Biochemist: The binder covers a mostly helical surface near the target's C-terminus, along with some neighbouring loop. The target is a Bacillaceae protein annotated as containing a peptidase S9 prolyl oligopeptidase catalytic domain.

The target sequence is: MGLMSDPYPSSITHDRYDVYINQDFIGQKYLLTAQESVHDIDEFLKNEGIKEFESYLDGDHYYIKAGENERRAAEVLKVYLQNR

The starting 92-residue minibinder is: HPPYEDLELLAIIRYRKVDDDLIIDNTLYIYRDKNGEYYGDIYARTNTGVPPRIPLPPSKEVLRHILDMIIDEGDEYEVEGMPIEELRKLLQ

The predicted pose of the binder on its target:
Amino acid sequence: MGLMSDPYPSSITHDRYDVYINQDFIGQKYLLTAQESVHDIDEFLKNEGIKEFESYLDGDHYYIKAGENERRAAEVLKVYLQNR
Amino acid sequence: HPPYEDLELLAIIRYRKVDDDLIIDNTLYIYRDKNGEYYGDIYARTNTGVPPRIPLPPSKEVLRHILDMIIDEGDEYEVEGMPIEELRKLLQ
């Protein structure tokens, strides 16, 4: 019960990921619609000119390793995540 | 997002969030088209650097979530146009 294919969708599922840049917790990403993904963060960072980073998902934790752009990446991502 | 001339502006909501020494002043515009679909724009400014381009909220659910968080987190906010409680009901 609760799969999106049911004739009565069982829930609005709010997936929440704790997001980190390097070792610092930055905020939480909420997935509110079926079209959203935690990987939307990667596209956002790229659009902000931050293209050299690595990311990986471990359970409900999303880790971003940012090199020389760490401070800018953290700032823009905080602004992004406050609007979940 | 339809052209703005095709949208009715329902409200402008200004709200501030603070994360340590980072101050983020947001302006959220909420619109409705002729078909009753809802749209939003968010513009942010910070006290520390060049503000990012905030992606537009894609849906009624995202807009409702933003309003809920503004209220639930006790953000300092100001509203022009439709009261926030009325907006929350419309966005259910």

Structural biologist: Every structure here is computed, and every verdict on binding comes from a prediction about the interface, not a measurement. Each step alters the baseline, the best design so far. Replaced residues are always the binder's, and the partners they touch are the target's.

Biochemist: Start with p.Arg53Lys/p.Met69Ile. Arg53, on strand 4, makes a salt bridge with Glu48 and hydrogen bonds to Asn47 and Glu48; Met69 has no steady partner. How does this alter recognition of the target?

Structural biologist: Predicted recognition worsens sharply, and no reliable complex emerges. Lysine keeps the charge but perhaps cannot reproduce arginine's hydrogen bonding, though Ile69 could also be responsible.

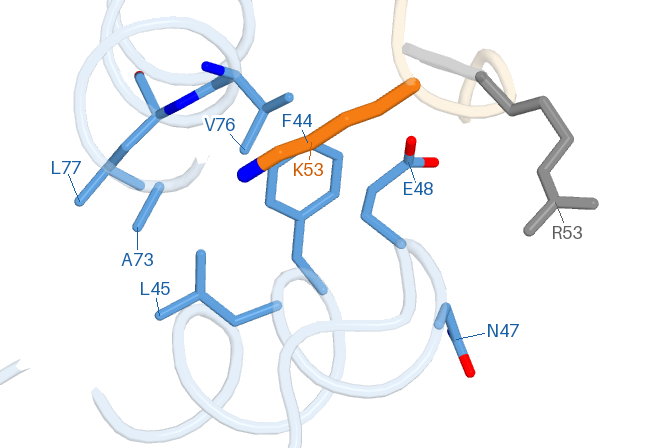
Binder p.Arg53Lys laid onto the earlier pose near target Asn47 and Glu48, with the old side chain gray, the new one orange and target residues blue. Each close-up shows one of several predicted models, with close polar atoms joined by dashes; some don't hold up in repeat predictions, and the text doesn't count them.

Biochemist: Leu22, on strand 2, lies against Glu75 and Lys78. Would p.Leu22Asn/p.Met69Val tighten or loosen the grip?

Structural biologist: Loosen it greatly, by prediction, leaving the pose uncertain. Leucine may suit the hydrocarbon stems of those charged residues better than asparagine does. But both steps also put a beta-branched residue at 69, which helices tend to dislike.

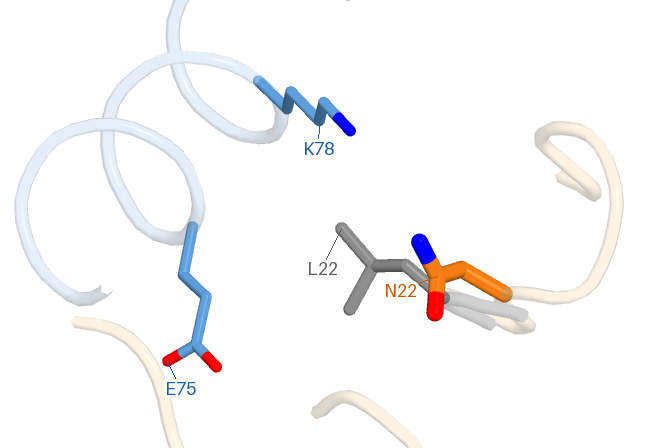
Binder p.Leu22Asn beside target Glu75 and Lys78.

Biochemist: Ile54, on strand 4, rests on Val79, while helical Ile66 grazes Asn83. If p.Ile54Gln/p.Ile66Tyr were built, would it beat the baseline?

Structural biologist: Probably not; it is predicted to fall far short, without a dependable pose. A polar amide against valine and a bulky ring at 66 are both plausible causes.

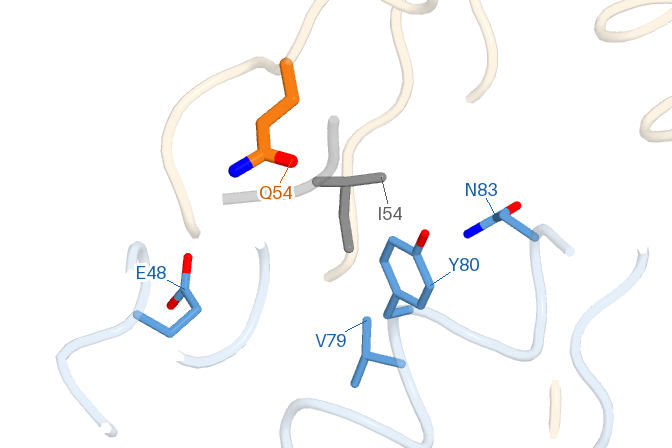
Binder p.Ile54Gln laid onto the earlier pose near target Val79, Tyr80 and Asn83.

Biochemist: Lys17, on strand 1, touches Gln82. Is binding diminished in p.Lys17Ile/p.Leu22Glu/p.Arg53Ser, which also revisits the residues facing Glu75 and Glu48?

Structural biologist: Yes, predicted binding is greatly diminished, and the binder cannot be placed with confidence. Serine cannot form the salt bridge, and Glu22 would bring negative charge near Glu75, but these effects are inseparable.

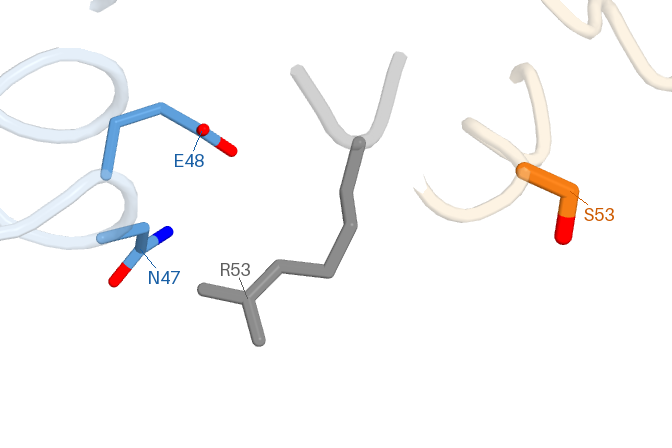
Binder p.Arg53Ser laid onto the earlier pose beside target Asn47 and Glu48.

Biochemist: Pro52, on strand 4, contacts Phe44, Glu48, Val76 and Val79; Pro57, in a loop, has no steady partner. What does p.Pro52Val/p.Pro57Glu do to recognition?

Structural biologist: Recognition improves in the model, so this becomes the baseline. Val52 keeps the hydrophobic partners, Glu57 finds no steady one, and binder Ile54 now reaches Tyr80. Valine suits a strand better than proline and may seat it more favorably, although either replacement could contribute.

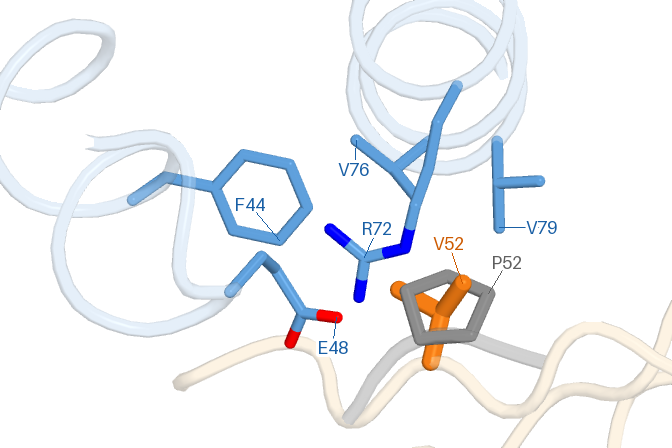
Binder p.Pro52Val among target Phe44, Val76 and Val79.

Biochemist: Lys17 meets Gln82, Tyr39 has no regular target contact, and Pro51 brushes Glu48. Would p.Lys17Leu/p.Tyr39Trp/p.Pro51Leu make the grip tighter or looser?

Structural biologist: Tighter, the prediction says, and all three carry forward. Leu17 still meets Gln82, Trp39 stays off the target, and Leu51 skims Glu48 and Arg72. The contacts explain little; removing another strand proline might help the fold.

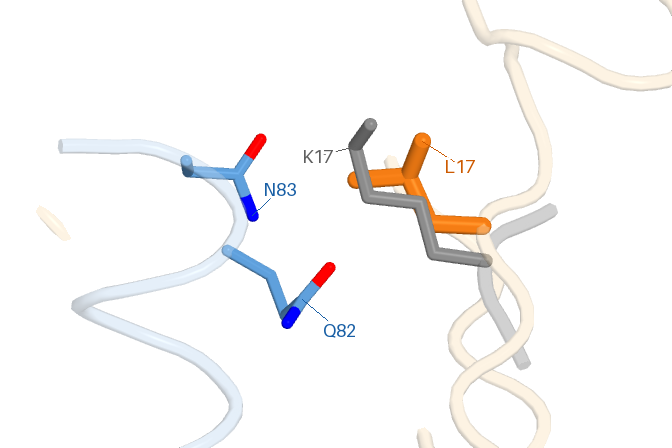
Binder p.Lys17Leu near target Gln82 and Asn83.

Biochemist: With Leu17 against Gln82 and the loop's Leu56 just reaching Arg84, would p.Leu17Asn/p.Leu56Gln outperform the baseline?

Structural biologist: Probably not; its predicted binding is weaker. Asn17 retains Gln82 and Gln56 hydrogen-bonds to Arg84, but binder Ile24 loses Gln82 and Arg53 loses its backbone bond to Glu48. The new bond apparently cannot repay the loss of two leucines.

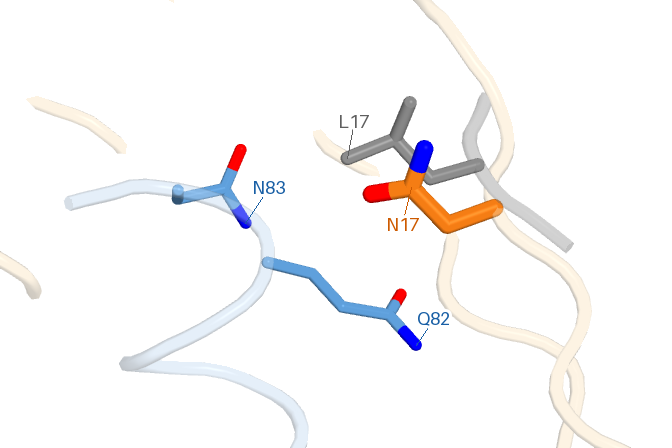
Binder p.Leu17Asn near target Gln82 and Asn83.

Biochemist: Tyr15, on strand 1, hydrogen-bonds to Asn83. In this baseline Glu57 pairs with Arg84 while sitting near the like-charged Glu36, and helical Glu61 grazes Leu32 and Thr33. Does p.Tyr15Met/p.Glu57Leu/p.Glu61Tyr diminish binding?

Structural biologist: Yes, greatly, as modelled. Leu57 settles against Gln35 and Glu36, and Tyr61 against Leu32, but Met15 has no steady contact. I suspect the missing tyrosine bond outweighs the new packing.

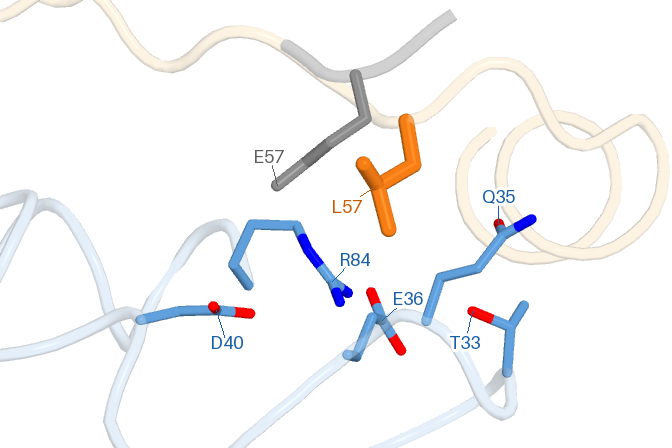
Binder p.Glu57Leu near target Gln35, Glu36 and Arg84.

Biochemist: Ile24, on strand 2, covers Val79 and Gln82, and helical His65 leans on Leu32. How does p.Ile24Val/p.His65Ser affect recognition?

Structural biologist: Predicted recognition is about unchanged, so the baseline stays. Val24 keeps Val79 but loses Gln82, and Ser65 hardly reaches Leu32. Those surrendered contacts seem dispensable.

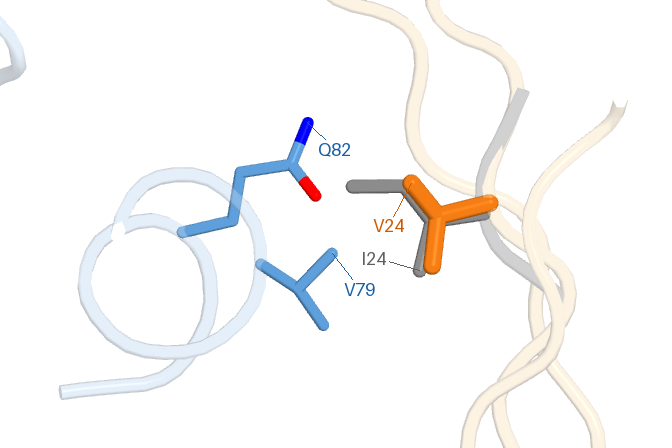
Binder p.Ile24Val beside target Val79 and Gln82.

Biochemist: Thr46, on strand 3, hydrogen-bonds to Glu75, and Val52 sits among Phe44, Val76 and Val79. Does p.Thr46Asn/p.Val52Pro tighten the hold or loosen it?

Structural biologist: It is predicted to loosen it severely, with no trustworthy pose. The starting design docks with Pro52, so proline alone seems an incomplete explanation; losing threonine's hydroxyl and strand preference may add to it.

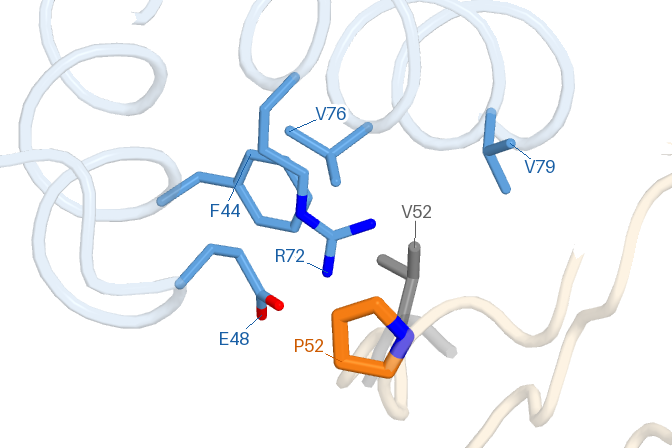
Binder p.Val52Pro near target Phe44, Val76 and Val79.

Biochemist: Val18, on strand 1, has no steady partner, and the loop's Thr48 hydrogen-bonds to Glu75. Would a p.Val18Ile/p.Thr48Ser variant beat the baseline?

Structural biologist: Most likely, yes; it is predicted to bind better and becomes the baseline. Ser48 preserves the bond, Ile18 stays off the target, and binder Thr46 nestles against Glu75. A smaller hydroxyl residue may let that corner settle, but Ile18 could help through the fold.

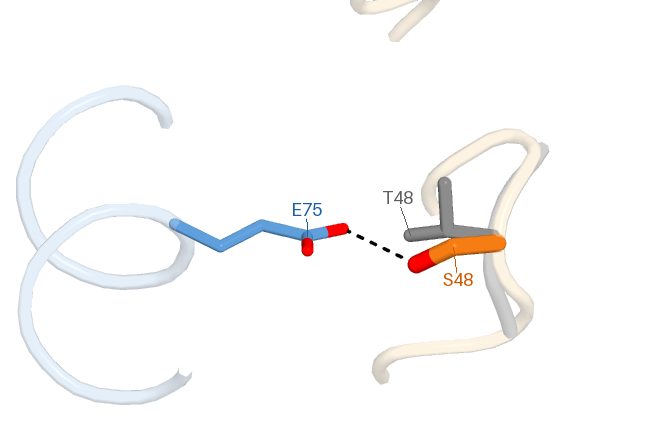
Binder p.Thr48Ser beside target Glu75.

Biochemist: Tyr15 and strand 2's Asn26 both hydrogen-bond to Asn83. Is binding reduced in p.Tyr15Trp/p.Asn26Asp?

Structural biologist: Yes, the computed drop is large. Asp26 keeps its bond, but Trp15 only brushes Asn83, and binder Arg53 loses its backbone bond to Glu48. An aromatic ring alone seems insufficient at 15, though the new charge at 26 may also cost something.

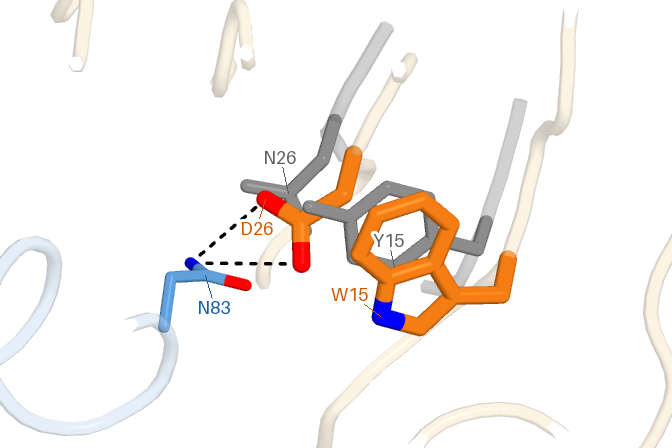
Binder p.Asn26Asp and p.Tyr15Trp around target Asn83.

Biochemist: How does recognition respond to p.Tyr15Lys/p.His65Asn, at the residues meeting Asn83 and Leu32?

Structural biologist: It worsens greatly in the prediction. Asn65 still touches Leu32, but Lys15 finds no steady partner, and binder Leu17 and Asp19 lose Gln82. Since position 65 tolerates serine alongside Val24, losing Tyr15 is the likelier cause.

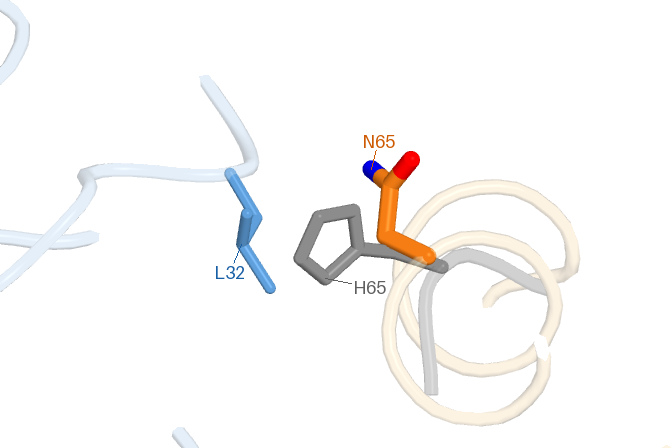
Binder p.His65Asn beside target Leu32.

Biochemist: Ile54 now spans Val79, Tyr80 and Asn83, and Glu61 rests on Thr33. Would p.Ile54Lys/p.Glu61Ser strengthen or weaken the grip?

Structural biologist: Weaken it, according to the model. Lys54 touches Tyr80 and hydrogen-bonds to the backbone of Tyr80 and Asn83, but abandons Val79; Ser61 scarcely reaches Thr33. Polar bonds seem a poor exchange for that hydrophobic contact.

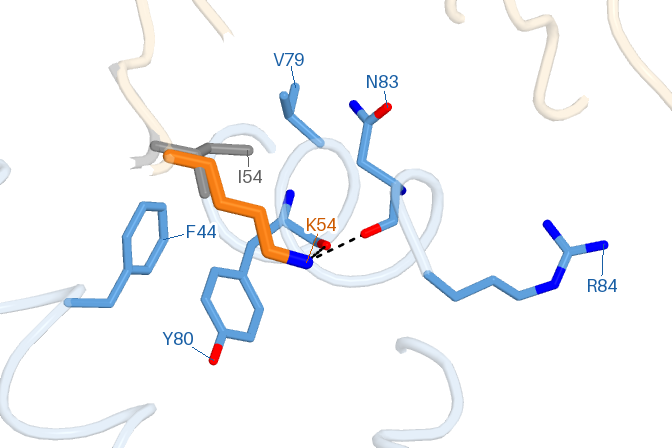
Binder p.Ile54Lys near target Val79, Tyr80 and Asn83.

Biochemist: Ser48 bonds to Glu75, and Ile54 has those same partners. If someone built p.Ser48Asp/p.Ile54Thr, would it surpass the baseline?

Structural biologist: Probably not; the prediction puts it far behind. Thr54 keeps only Tyr80, Asp48 has no steady contact, and binder Leu22 and Thr46 both lose Glu75. Repulsion between Asp48 and Glu75 plausibly compounds the poorer packing at 54.

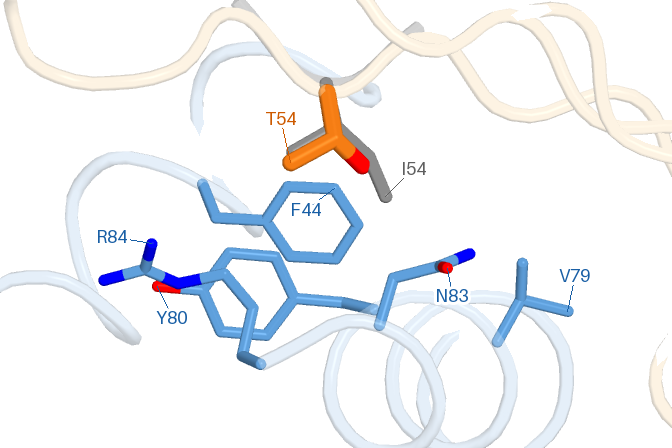
Binder p.Ile54Thr near target Val79, Tyr80 and Asn83.

Biochemist: Ile24 and Ile54 share Val79, with Ile24 also touching Gln82. Does binding suffer in p.Ile24Pro/p.Ile54Val?

Structural biologist: Yes, predicted binding falls steeply. Pro24 keeps Val79, while Val54 touches Tyr80 and Arg84 but misses it. Proline may distort strand 2, and valine may be too short at 54; neither is tested alone.

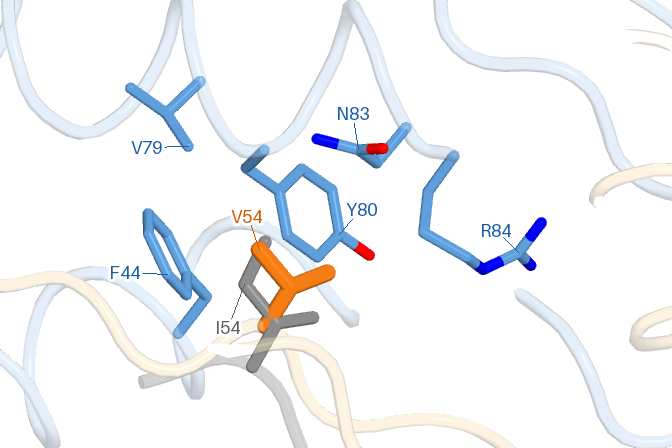
Binder p.Ile54Val near target Val79, Tyr80 and Arg84.

Biochemist: Glu61 touches Thr33, and Ile66 lightly brushes Asn83 and Arg84. How does p.Glu61Asp/p.Ile66Trp change recognition?

Structural biologist: Modelled recognition is far worse. Asp61 keeps Thr33 and Trp66 presses against Asn83 and Arg84, but binder Ile42 loses Asn83, and Leu22 and Thr46 lose contacts with Glu75. The large ring may wedge the binder out of position.

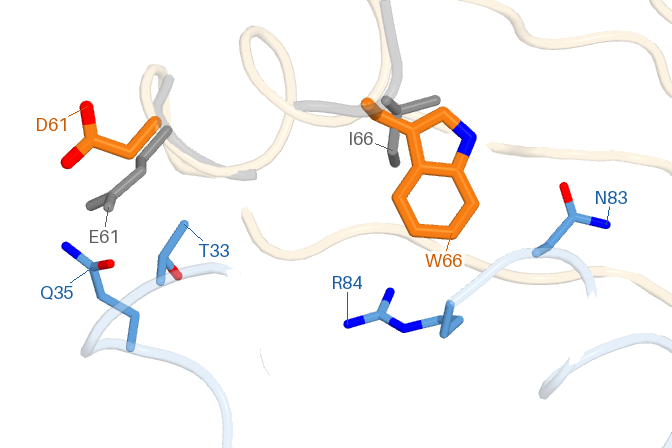
Binder p.Glu61Asp and p.Ile66Trp near target Thr33, Asn83 and Arg84, with the old binder laid onto the new pose.

Biochemist: Strand 3's Ile42 meets Asn83, while Thr46 and strand 4's Val50 meet Glu75. Would p.Ile42Tyr/p.Thr46Ser/p.Val50Ile firm up the grip or slacken it?

Structural biologist: Slacken it considerably, by prediction. Tyr42 keeps Asn83 and Ile50 adds Val76, but Ser46 leaves Glu75 and only grazes Val79, while binder Ile54 loses Val79 and Asn83. Added bulk and the missing threonine could each disturb the fit.

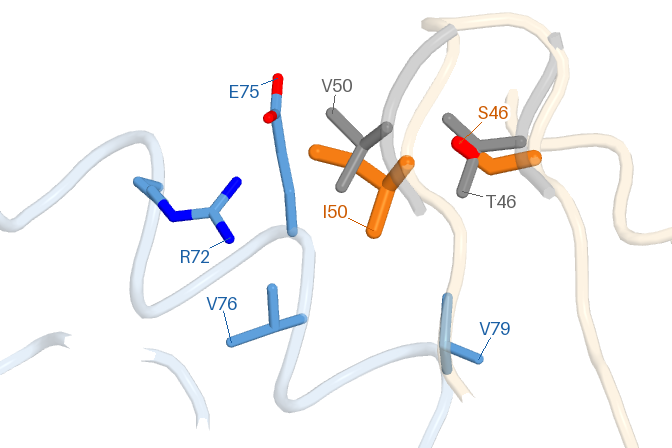
Binder p.Val50Ile and p.Thr46Ser near target Glu75, Val76 and Val79.

Biochemist: Glu57 lies between the attracting Arg84 and the repelling Glu36, and Glu61 touches Thr33. Would p.Glu57Asn/p.Glu61Asp beat the baseline?

Structural biologist: Probably not; they are predicted to be about even, so the baseline stands. Asn57 has no steady partner and Asp61 only skims Thr33. Losing attraction and repulsion together may cancel out. Tolerance of Asp61 here also points to Trp66 as the earlier problem.

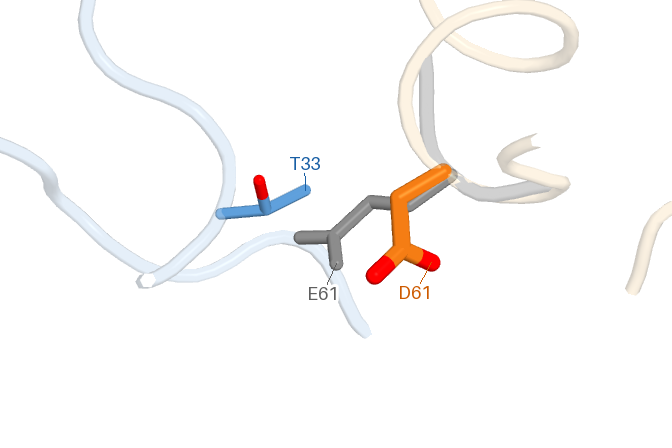
Binder p.Glu61Asp beside target Thr33, with the old binder laid onto the new pose.

Biochemist: Which design comes out best overall?

Structural biologist: The one carrying p.Lys17Leu/p.Val18Ile/p.Tyr39Trp/p.Thr48Ser/p.Pro51Leu/p.Pro52Val/p.Pro57Glu. Its modelled interface is confident, and it is predicted to bind far better than the start.

Its sequence is: HPPYEDLELLAIIRYRLIDDDLIIDNTLYIYRDKNGEYWGDIYARTNSGVLVRIPLEPSKEVLRHILDMIIDEGDEYEVEGMPIEELRKLLQ

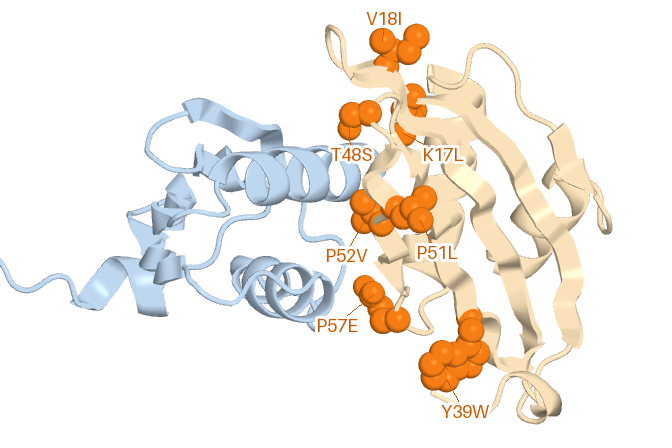
The whole final complex, with the target pale blue, the binder pale orange and side chains that differ from the start as orange spheres.

Biochemist: So what does this target want from a binder?

Structural biologist: The predictions favor hydrophobic strand residues over the target's Phe44, Val76, Val79 and Tyr80: valine at binder position 52, isoleucine at 54, and isoleucine or valine at 24. Around them, they favor Tyr15 bonding to the target's Asn83, with Asn26 and Ile42 alongside; the hydroxyls of Thr46 and Ser48 toward its Glu75; leucines at 17 and 22; and Arg53 beside its Glu48. Binder positions 57, 61 and 65 look more forgiving.

They disfavor replacing Tyr15, making 54 shorter or polar, putting acids near the target's Glu75, placing proline at 24 or 52, and adding large rings at 66. Because every step combines replacements, these preferences are inferences, strongest at 15 and 54, where several different substitutes all accompany weaker predicted binding.